# Tuning an antibody interface against ferredoxin

The starting design is a 227-residue antibody Fv that sits mainly on the loops of its target, ferredoxin, with both VH and VL making contact.

Target sequence: MANVENRVSENVEGEYYVDDQCIACGVCVGEAPDNFEMSGDYAYVFKQPENEDEREACESALNACPVDAIGNDG

Starting design: VH: EVQLVQSGAEVKKPGSSVKVSCKASGYTSTRFRIHWVRQAPGQSLEWIGYIKLDGVLIDYNQKFKNRATLTVDNPTNTAYMELSSLRSEDTAFYYCVNLRKSLDYWGQGTLVTVSS VL: DIQLTQSPSTLSASVGDRVTITCRASESTSYYGQNTLTWFQQKPGKAPKLLMYAASKLGSGVPSRFSGSGSGTEFTLTISSLQPDDFATYYCQQIYYTHLSFGQGTKVEVK

Backbone model:
Amino acid sequence: MANVENRVSENVEGEYYVDDQCIACGVCVGEAPDNFEMSGDYAYVFKQPENEDEREACESALNACPVDAIGNDG
Amino acid sequence: EVQLVQSGAEVKKPGSSVKVSCKASGYTSTRFRIHWVRQAPGQSLEWIGYIKLDGVLIDYNQKFKNRATLTVDNPTNTAYMELSSLRSEDTAFYYCVNLRKSLDYWGQGTLVTVSS
Amino acid sequence: DIQLTQSPSTLSASVGDRVTITCRASESTSYYGQNTLTWFQQKPGKAPKLLMYAASKLGSGVPSRFSGSGSGTEFTLTISSLQPDDFATYYCQQIYYTHLSFGQGTKVEVK
Repeated sequence: MANVENRVSENVEGEYYVDDQCIACGVCVGEAPDNFEMSGDYAYVFKQPENEDEREACESALNACPVDAIGNDG
Repeated sequence: EVQLVQSGAEVKKPGSSVKVSCKASGYTSTRFRIHWVRQAPGQSLEWIGYIKLDGVLIDYNQKFKNRATLTVDNPTNTAYMELSSLRSEDTAFYYCVNLRKSLDYWGQGTLVTVSS
Repeated sequence: DIQLTQSPSTLSASVGDRVTITCRASESTSYYGQNTLTWFQQKPGKAPKLLMYAASKLGSGVPSRFSGSGSGTEFTLTISSLQPDDFATYYCQQIYYTHLSFGQGTKVEVK
């Protein structure tokens, strides 16, 4: 569901990203606080995962997004 | 454009099971999430659970966890909701739903009537 | 899970009236101050239609006479000047994690 062509500009380069369907619920920041951050109207990835724990957290964030706005094909 | 098309109305006896289908089209990812929601005639909406069309993630409202089963058939892009041990209070419209930022997609609804 | 309580349950109004519906959540779902409250409009025999998202943002194709506000546990939907098409039942809904909660509904009827 997430579309890499519609990712928000604040995402750092890498596998994980937030696209423009984000509704700013903040769930992803709760799941992966070391990787996702809010930018007012949406979340974005400020750091790609650097270890297995962060990768698991990013996958949890991706799966918890209610509008499926997080992708891992970036 | 996402479209969700559900199976037709069902009339069931108490104690039996029903399986409602929801065929999805117009999406580009197997991570497509289908929620199931029901509404008894004239009543409020009640969440049953969700499944992603890749079949990997499933979760249920605790109220339904022992009676509801959500499945998918990936080749046909079809989600299913099965409810067992039916009672008269299970009489409702059952909807499949895909949530989007500014426009949700709802199936047309499937009336399940449970009567003796 | 979150319990959502709407008030009033039924509201009688005339075309042109300003209508306000409230939705109260049993606990806040805000993370960093963000809101997930959604409003739906439903007419008899039809599936619900998304009206508002993120508490205050209009859904696609929704007239500007609809507005939403609130945060934390208290939210309102306002119709600034009720039109004939607006007689319907309105539901609030919140998402926490992957779970959905719905309010009991508010029926707006012709007076």

All structures and binding outcomes here are predictions, with no measured affinities behind them. Numbering is sequential along each chain. Binder residues are marked VH or VL, and unmarked residues belong to the target.

VH R33 forms a salt bridge with target D68 and hydrogen-bonds to the backbone of N63 and C65. VH K101 bonds to the backbone of D20 and C22 while lying along Q21 to I23. Nearby, VH S29 touches M1, VH R31 meets L62, and VH L57 rests on N63.

The first VL loop covers target A24 to G26, V29 and M38. VL Y97 lies against V27, E31 and A64 and hydrogen-bonds to E31, while VL K57 pairs with D41. Each round makes swaps in the baseline, the best design so far.

## Round 1: VH F32→Y and VL Y31→S

VH F32→Y with VL Y31→S ranks about level, so the baseline stays. The new VH tyrosine reaches target M1, but the short VL serine gives up G26, and neighboring VL Y32 loses V29. These effects may cancel, or each may be small.

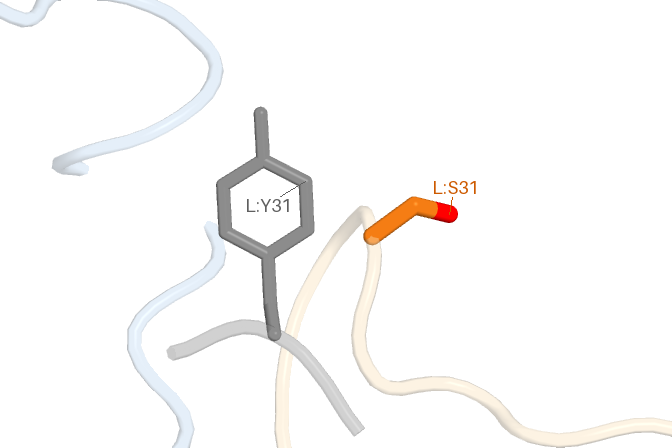
VL Y31→S, with the old binder laid onto the new pose, shows the old side chain in gray and the new in orange; target residues, blue in other close-ups, are too distant to appear. In every panel, a dashed line is a polar contact in that particular model; some don't hold up in repeat predictions, and the text doesn't count them.

## Round 2: VH S29→I and VH K101→L

Pairing VH S29→I with VH K101→L brings a large predicted loss, and neither is kept. The variant cannot be placed reliably, so only the old contacts offer clues. VH S29 merely touches target M1, whereas VH K101 donates hydrogen bonds to the backbone of D20 and C22. Leucine's side chain has no donor, making that swap the likelier cause.

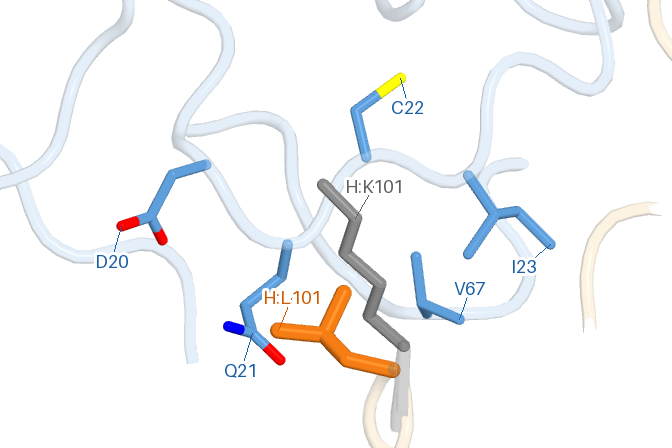
VH K101→L is overlaid on the earlier pose beside target D20 to I23 and V67.

## Round 3: VH R31→K, VH R33→D and VL Y97→E

The calculation strongly disfavors VH R31→K, VH R33→D and VL Y97→E together, leaving the baseline in place. No dependable pose emerges, but charge suggests a reason. Aspartate would face target D68 where arginine makes a salt bridge, and glutamate would face target E31 where tyrosine makes a hydrogen bond. Both could be repelled. The milder lysine swap near L62 cannot be judged separately.

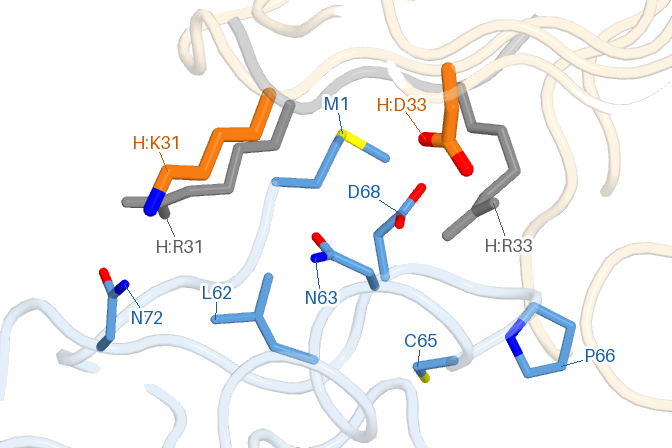
VH R33→D and VH R31→K are superimposed on the earlier pose near target L62, N63, C65 and D68.

## Round 4: VH S102→E and VL T98→S

With VH S102→E and VL T98→S, the design ranks higher and becomes the baseline. VH position 102 has no stable target contact before or after. In VL, losing threonine's methyl group trades packing against A64 for a light brush along A64 to P66.

Elsewhere, VH R31 gains packing and a backbone-to-backbone hydrogen bond with M1, and VH R33 adds a bond from its backbone to D68. The benefit may come from a subtle reseating of the antibody.

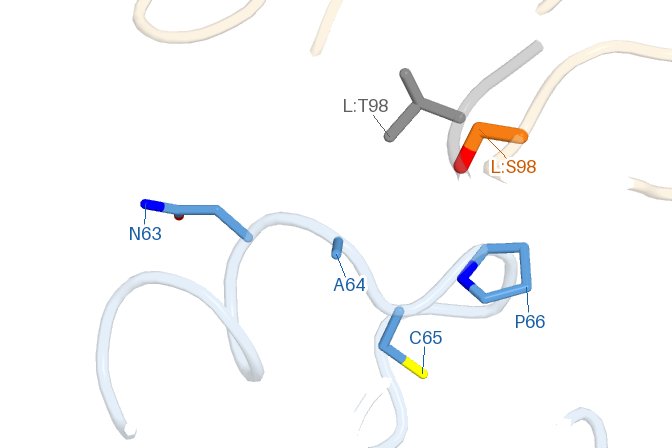
VL T98→S appears beside target N63 to P66.

## Round 5: VH L57→R and VH K101→V

VH L57→R plus VH K101→V ranks far lower and is discarded. Its placement on the target is uncertain. Short, branched valine cannot reproduce lysine's side-chain bonds to D20 and C22, which echoes round 2. Putting arginine where leucine rests on N63 could also contribute.

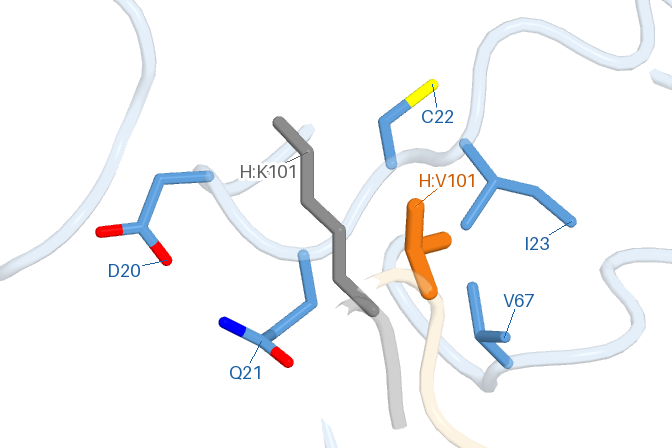
VH K101→V is laid onto the earlier pose among target D20 to I23 and V67.

## Round 6: VH S29→D and VL Q34→R

The prediction is essentially unchanged by VH S29→D and VL Q34→R, and the baseline stands. VL Q34 touches A24 and bonds to the backbone of G40; the longer arginine lies against C25, G26 and M38 instead. The aspartate loses M1, and hydrogen bonds from VH R31 to M1 and from VH R100 and VH K101 to Q21 disappear. The new packing may offset those losses.

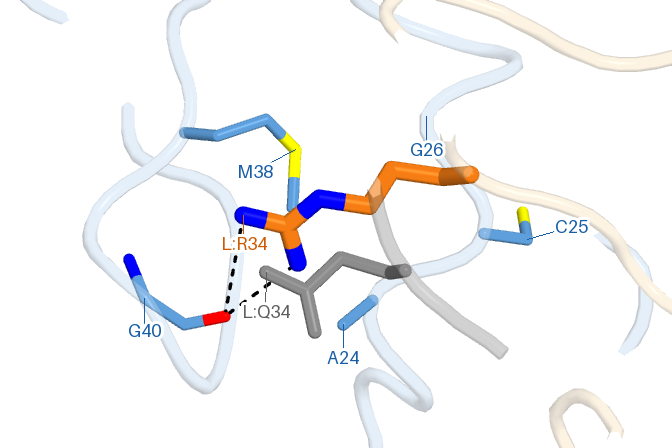
VL Q34→R is shown with target A24 to G26, M38 and G40.

## Round 7: VH R33→T, VH K101→R and VL N35→D

Combining VH R33→T, VH K101→R and VL N35→D gives a predicted loss, so the set is dropped. Threonine still hydrogen-bonds to D68 but forfeits the salt bridge and the bonds to N63 and C65, although VH K52 picks up C65. VH R101 bonds to the backbone of C22 and D41 and reaches Y42. VL D35 loses a faint contact with I23, while VH R31 shifts from M1 to L62.

The thinner network at VH position 33 is a plausible cause, though three simultaneous swaps leave that open.

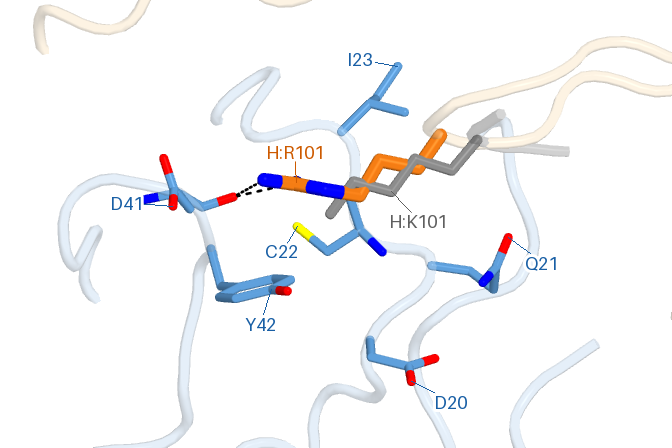
VH K101→R sits among target D20 to I23, D41 and Y42.

## Round 8: VH L99→E, VH R100→G and VL Y32→L

VH L99→E, VH R100→G and VL Y32→L are heavily disfavored as a group and go no further. Without a trustworthy pose, several explanations remain. Glutamate brings charge near nonpolar V67. Glycine removes a side chain that bonds to Q21 and may loosen the loop. Leucine replaces a flat ring spread over G26, V29 and G30.

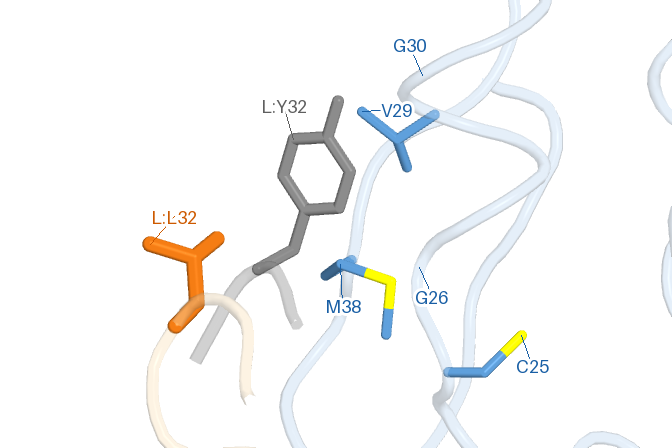
VL Y32→L is overlaid on the earlier pose near target C25, G26, V29, G30 and M38.

## Round 9: VH R31→L, VH K52→R and VH K101→R

VH R31→L, VH K52→R and VH K101→R yield a predicted gain, and all enter the baseline. VH L31 retains the M1 contacts, including a backbone bond that needs no particular side chain. VH position 52 exchanges a salt bridge with D68 for a hydrogen bond to N63.

VH R101 gives up D20 but keeps Q21 to I23, adding Y42 and the backbone of D41. Arginine's broad, donor-rich tip seems suited to bridging these two target segments. The same swap accompanies a loss in round 7, however, so its companions matter, and here VH R33 is intact.

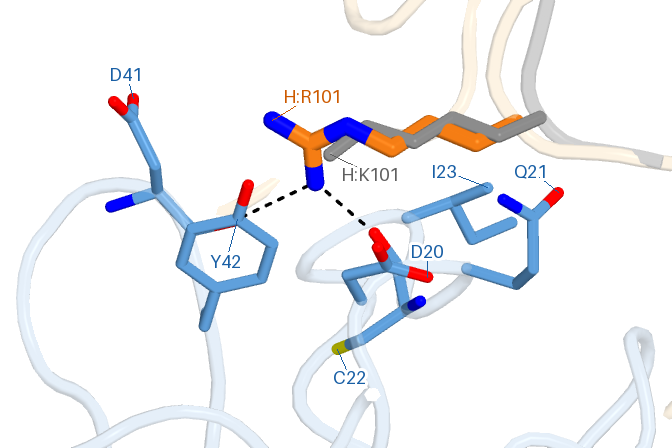
VH K101→R is drawn with target D20 to I23, D41 and Y42.

## Round 10: VH F32→Y, VH L103→K and VL T29→I

After VH F32→Y, VH L103→K and VL T29→I, the ranking hardly moves, and none is adopted. Either ring at VH position 32 only grazes M1 and D68, and the other two sites make no lasting target contact. VL Y97 gains packing against target E31 without evident benefit.

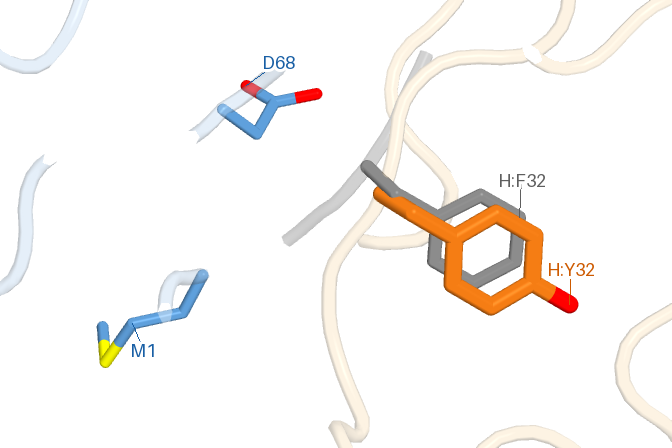
VH F32→Y appears next to target M1 and D68.

## Round 11: VH L31→R, VH F32→Y and VL A55→V

The trio VH L31→R, VH F32→Y and VL A55→V is favored by the calculation and carried forward. The restored arginine keeps the backbone bond to M1 while its side chain lies on L62. VH Y32 now settles against M1, and VL position 55 stays out of steady contact.

Arginine and tyrosine may work together by covering both target residues. That would fit round 10, where VH L31 occupies M1. Yet round 1 has the same pair, alongside a VL swap, without a gain, and an indirect effect of VL V55 remains possible.

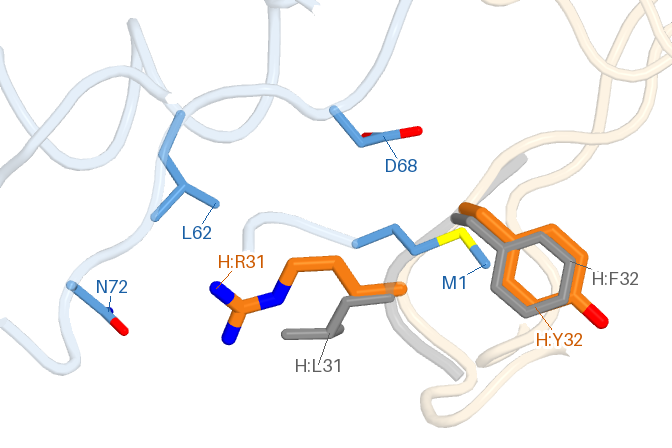
VH L31→R and VH F32→Y are shown with target M1, L62, D68 and N72.

## Round 12: VH R33→Q, VL Y31→S and VL Y97→N

Introducing VH R33→Q, VL Y31→S and VL Y97→N produces a large predicted loss, so the baseline holds. The variant has no reliable pose. Neutral glutamine cannot form the D68 salt bridge, and small polar groups replace two rings, one covering G26 and V27 and the other V27, E31 and A64. Weakening both chains' contacts at once is probably too much.

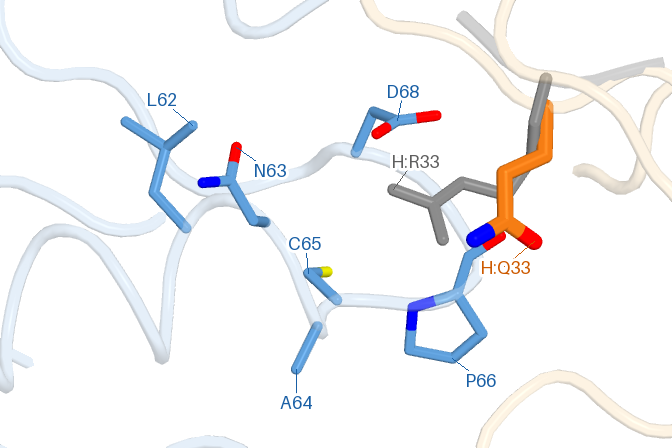
VH R33→Q is superimposed on the earlier pose beside target L62 to P66 and D68.

## Round 13: VL Y31→Q and VL Q34→A

The design carrying VL Y31→Q and VL Q34→A ranks lower and is set aside. Glutamine loses the ring's contacts with G26 and V27. Alanine only skims A24 and C25 and no longer reaches M38. VL Y32 picks up G26, but VL Y97 loses A64 and its bond to target E31. Trimming this loop thus appears to disturb its neighbor too.

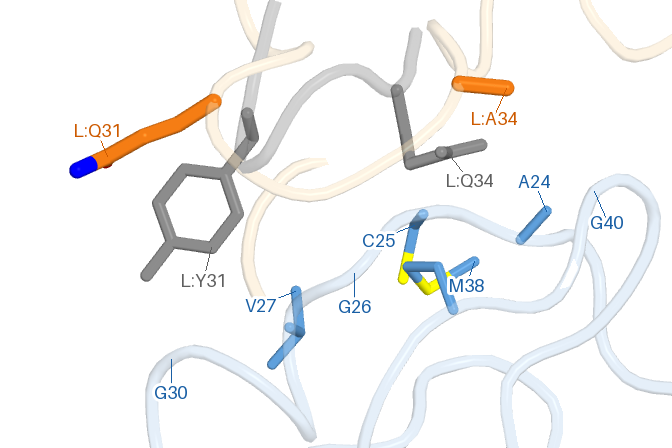
VL Q34→A and VL Y31→Q face target A24 to V27, G30, M38 and G40.

## Round 14: VL T29→I and VL H99→R

VL T29→I and VL H99→R together bring a predicted gain and join the baseline. Neither position holds a steady target contact before or after, so the contacts do not explain the result. The isoleucine also appears in the neutral round 10, but with different partners, so the arginine cannot take sole credit.

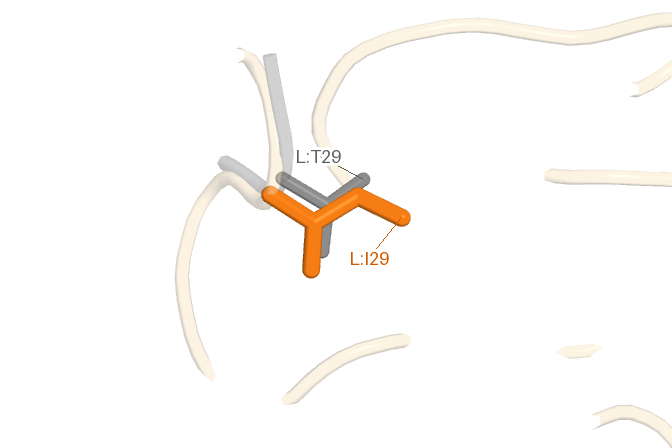
VL T29→I is shown with no target residue near enough to draw.

## Round 15: VH L53→N and VH L103→K

The calculation has no clear preference about VH L53→N with VH L103→K, and the baseline is retained. Neither site engages the target consistently in either form. VH R31 loses L62 and its backbone bond to M1, while VH T30 gains a bond to M1, perhaps a roughly even exchange.

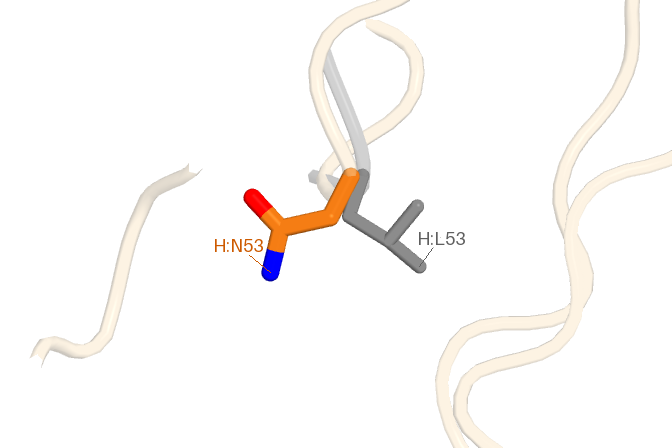
VH L53→N is shown without target residues, as none lies close by.

## Round 16: VH L57→F and VL Y31→G

VH L57→F coupled with VL Y31→G ranks far lower and is not kept. Phenylalanine rests on N63 as leucine does. Glycine, however, abandons G26 and V27, and the losses spread: VL Y32 leaves V29, and VL Q34 leaves C25 and M38.

Because serine at VL position 31 is tolerated in round 1, the missing ring may not be the whole story. Glycine's flexibility could unsettle the loop, and a cost from the bulkier phenylalanine is not excluded.

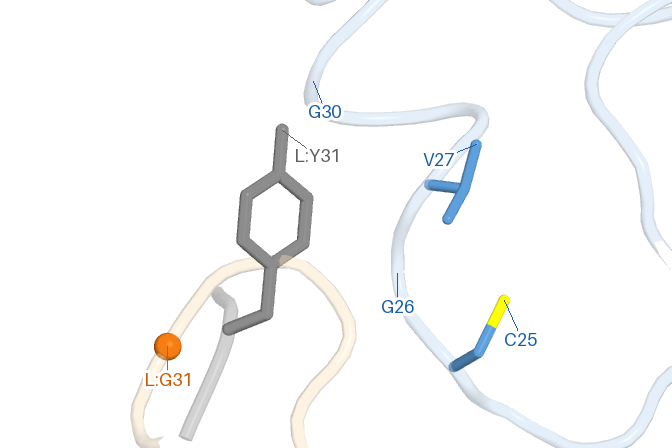
VL Y31→G appears opposite target C25, G26, V27 and G30.

## Round 17: VH R101→L, VL T36→L and VL I95→M

VH R101→L, VL T36→L and VL I95→M are strongly disfavored together, leaving the baseline unchanged. No convincing pose is found. Leucine at VH position 101 cannot supply arginine's bonds to C22 and D41, consistent with rounds 2 and 5. The VL leucine might also crowd C25, while methionine replaces a residue only lightly touching I23 and P66.

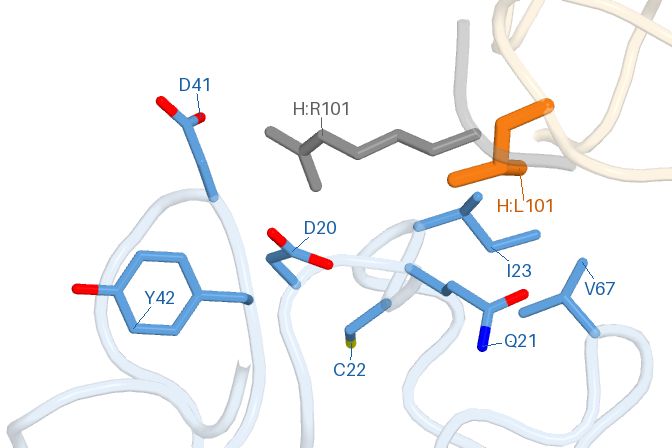
VH R101→L is laid onto the earlier pose near target D20 to I23, D41, Y42 and V67.

## The final design

The best design is the round 14 baseline, which ranks far higher than the start in predicted binding and has a confidently modelled interface.

Final sequence: VH: EVQLVQSGAEVKKPGSSVKVSCKASGYTSTRYRIHWVRQAPGQSLEWIGYIRLDGVLIDYNQKFKNRATLTVDNPTNTAYMELSSLRSEDTAFYYCVNLRRELDYWGQGTLVTVSS VL: DIQLTQSPSTLSASVGDRVTITCRASESISYYGQNTLTWFQQKPGKAPKLLMYAVSKLGSGVPSRFSGSGSGTEFTLTISSLQPDDFATYYCQQIYYSRLSFGQGTKVEVK

It carries F32→Y, K52→R, K101→R and S102→E in VH, and T29→I, A55→V, T98→S and H99→R in VL. VH position 31 is back to its original arginine.

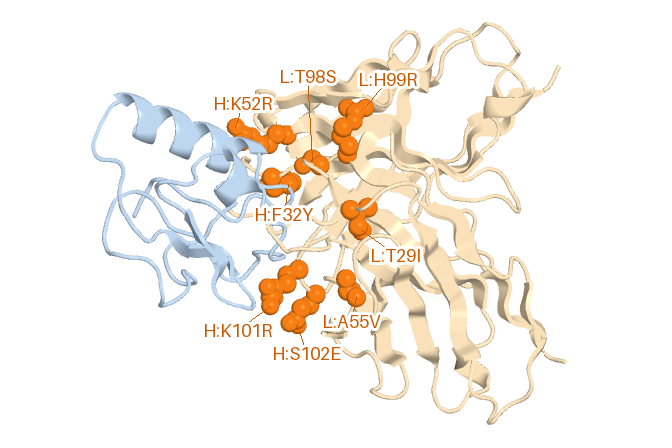
The final complex shows the target in pale blue, the binder in pale orange, and side chains that differ from the start as orange spheres.

## What this target wants from a binder

The predictions favor long, positively charged hydrogen-bond donors facing ferredoxin's exposed loop backbone and acidic side chains. VH R33 engages N63, C65 and D68. VH position 101 accepts lysine or arginine, with arginine spanning C22 and D41 in the best design. VH R52 at N63, VH R100 at Q21 and VL K57 at D41 extend this polar network.

Around target A24 to E31, the favored designs present broad surfaces: tyrosines at VL positions 31, 32 and 97, and a side chain at VL position 34 long enough to reach M38. Contacts near M1 appear more interchangeable, and some predicted gain comes from positions with no steady contact at all.

The calculation disfavors designs with aliphatic residues at VH position 101, neutral or acidic residues at VH position 33, small polar or acidic replacements for VL Y97, or glycine at VL position 31 or VH position 100. Since every round combines swaps, the best-supported advice is what recurs: keep the positive donors at VH positions 33 and 101, and avoid stripping the aromatic face of VL.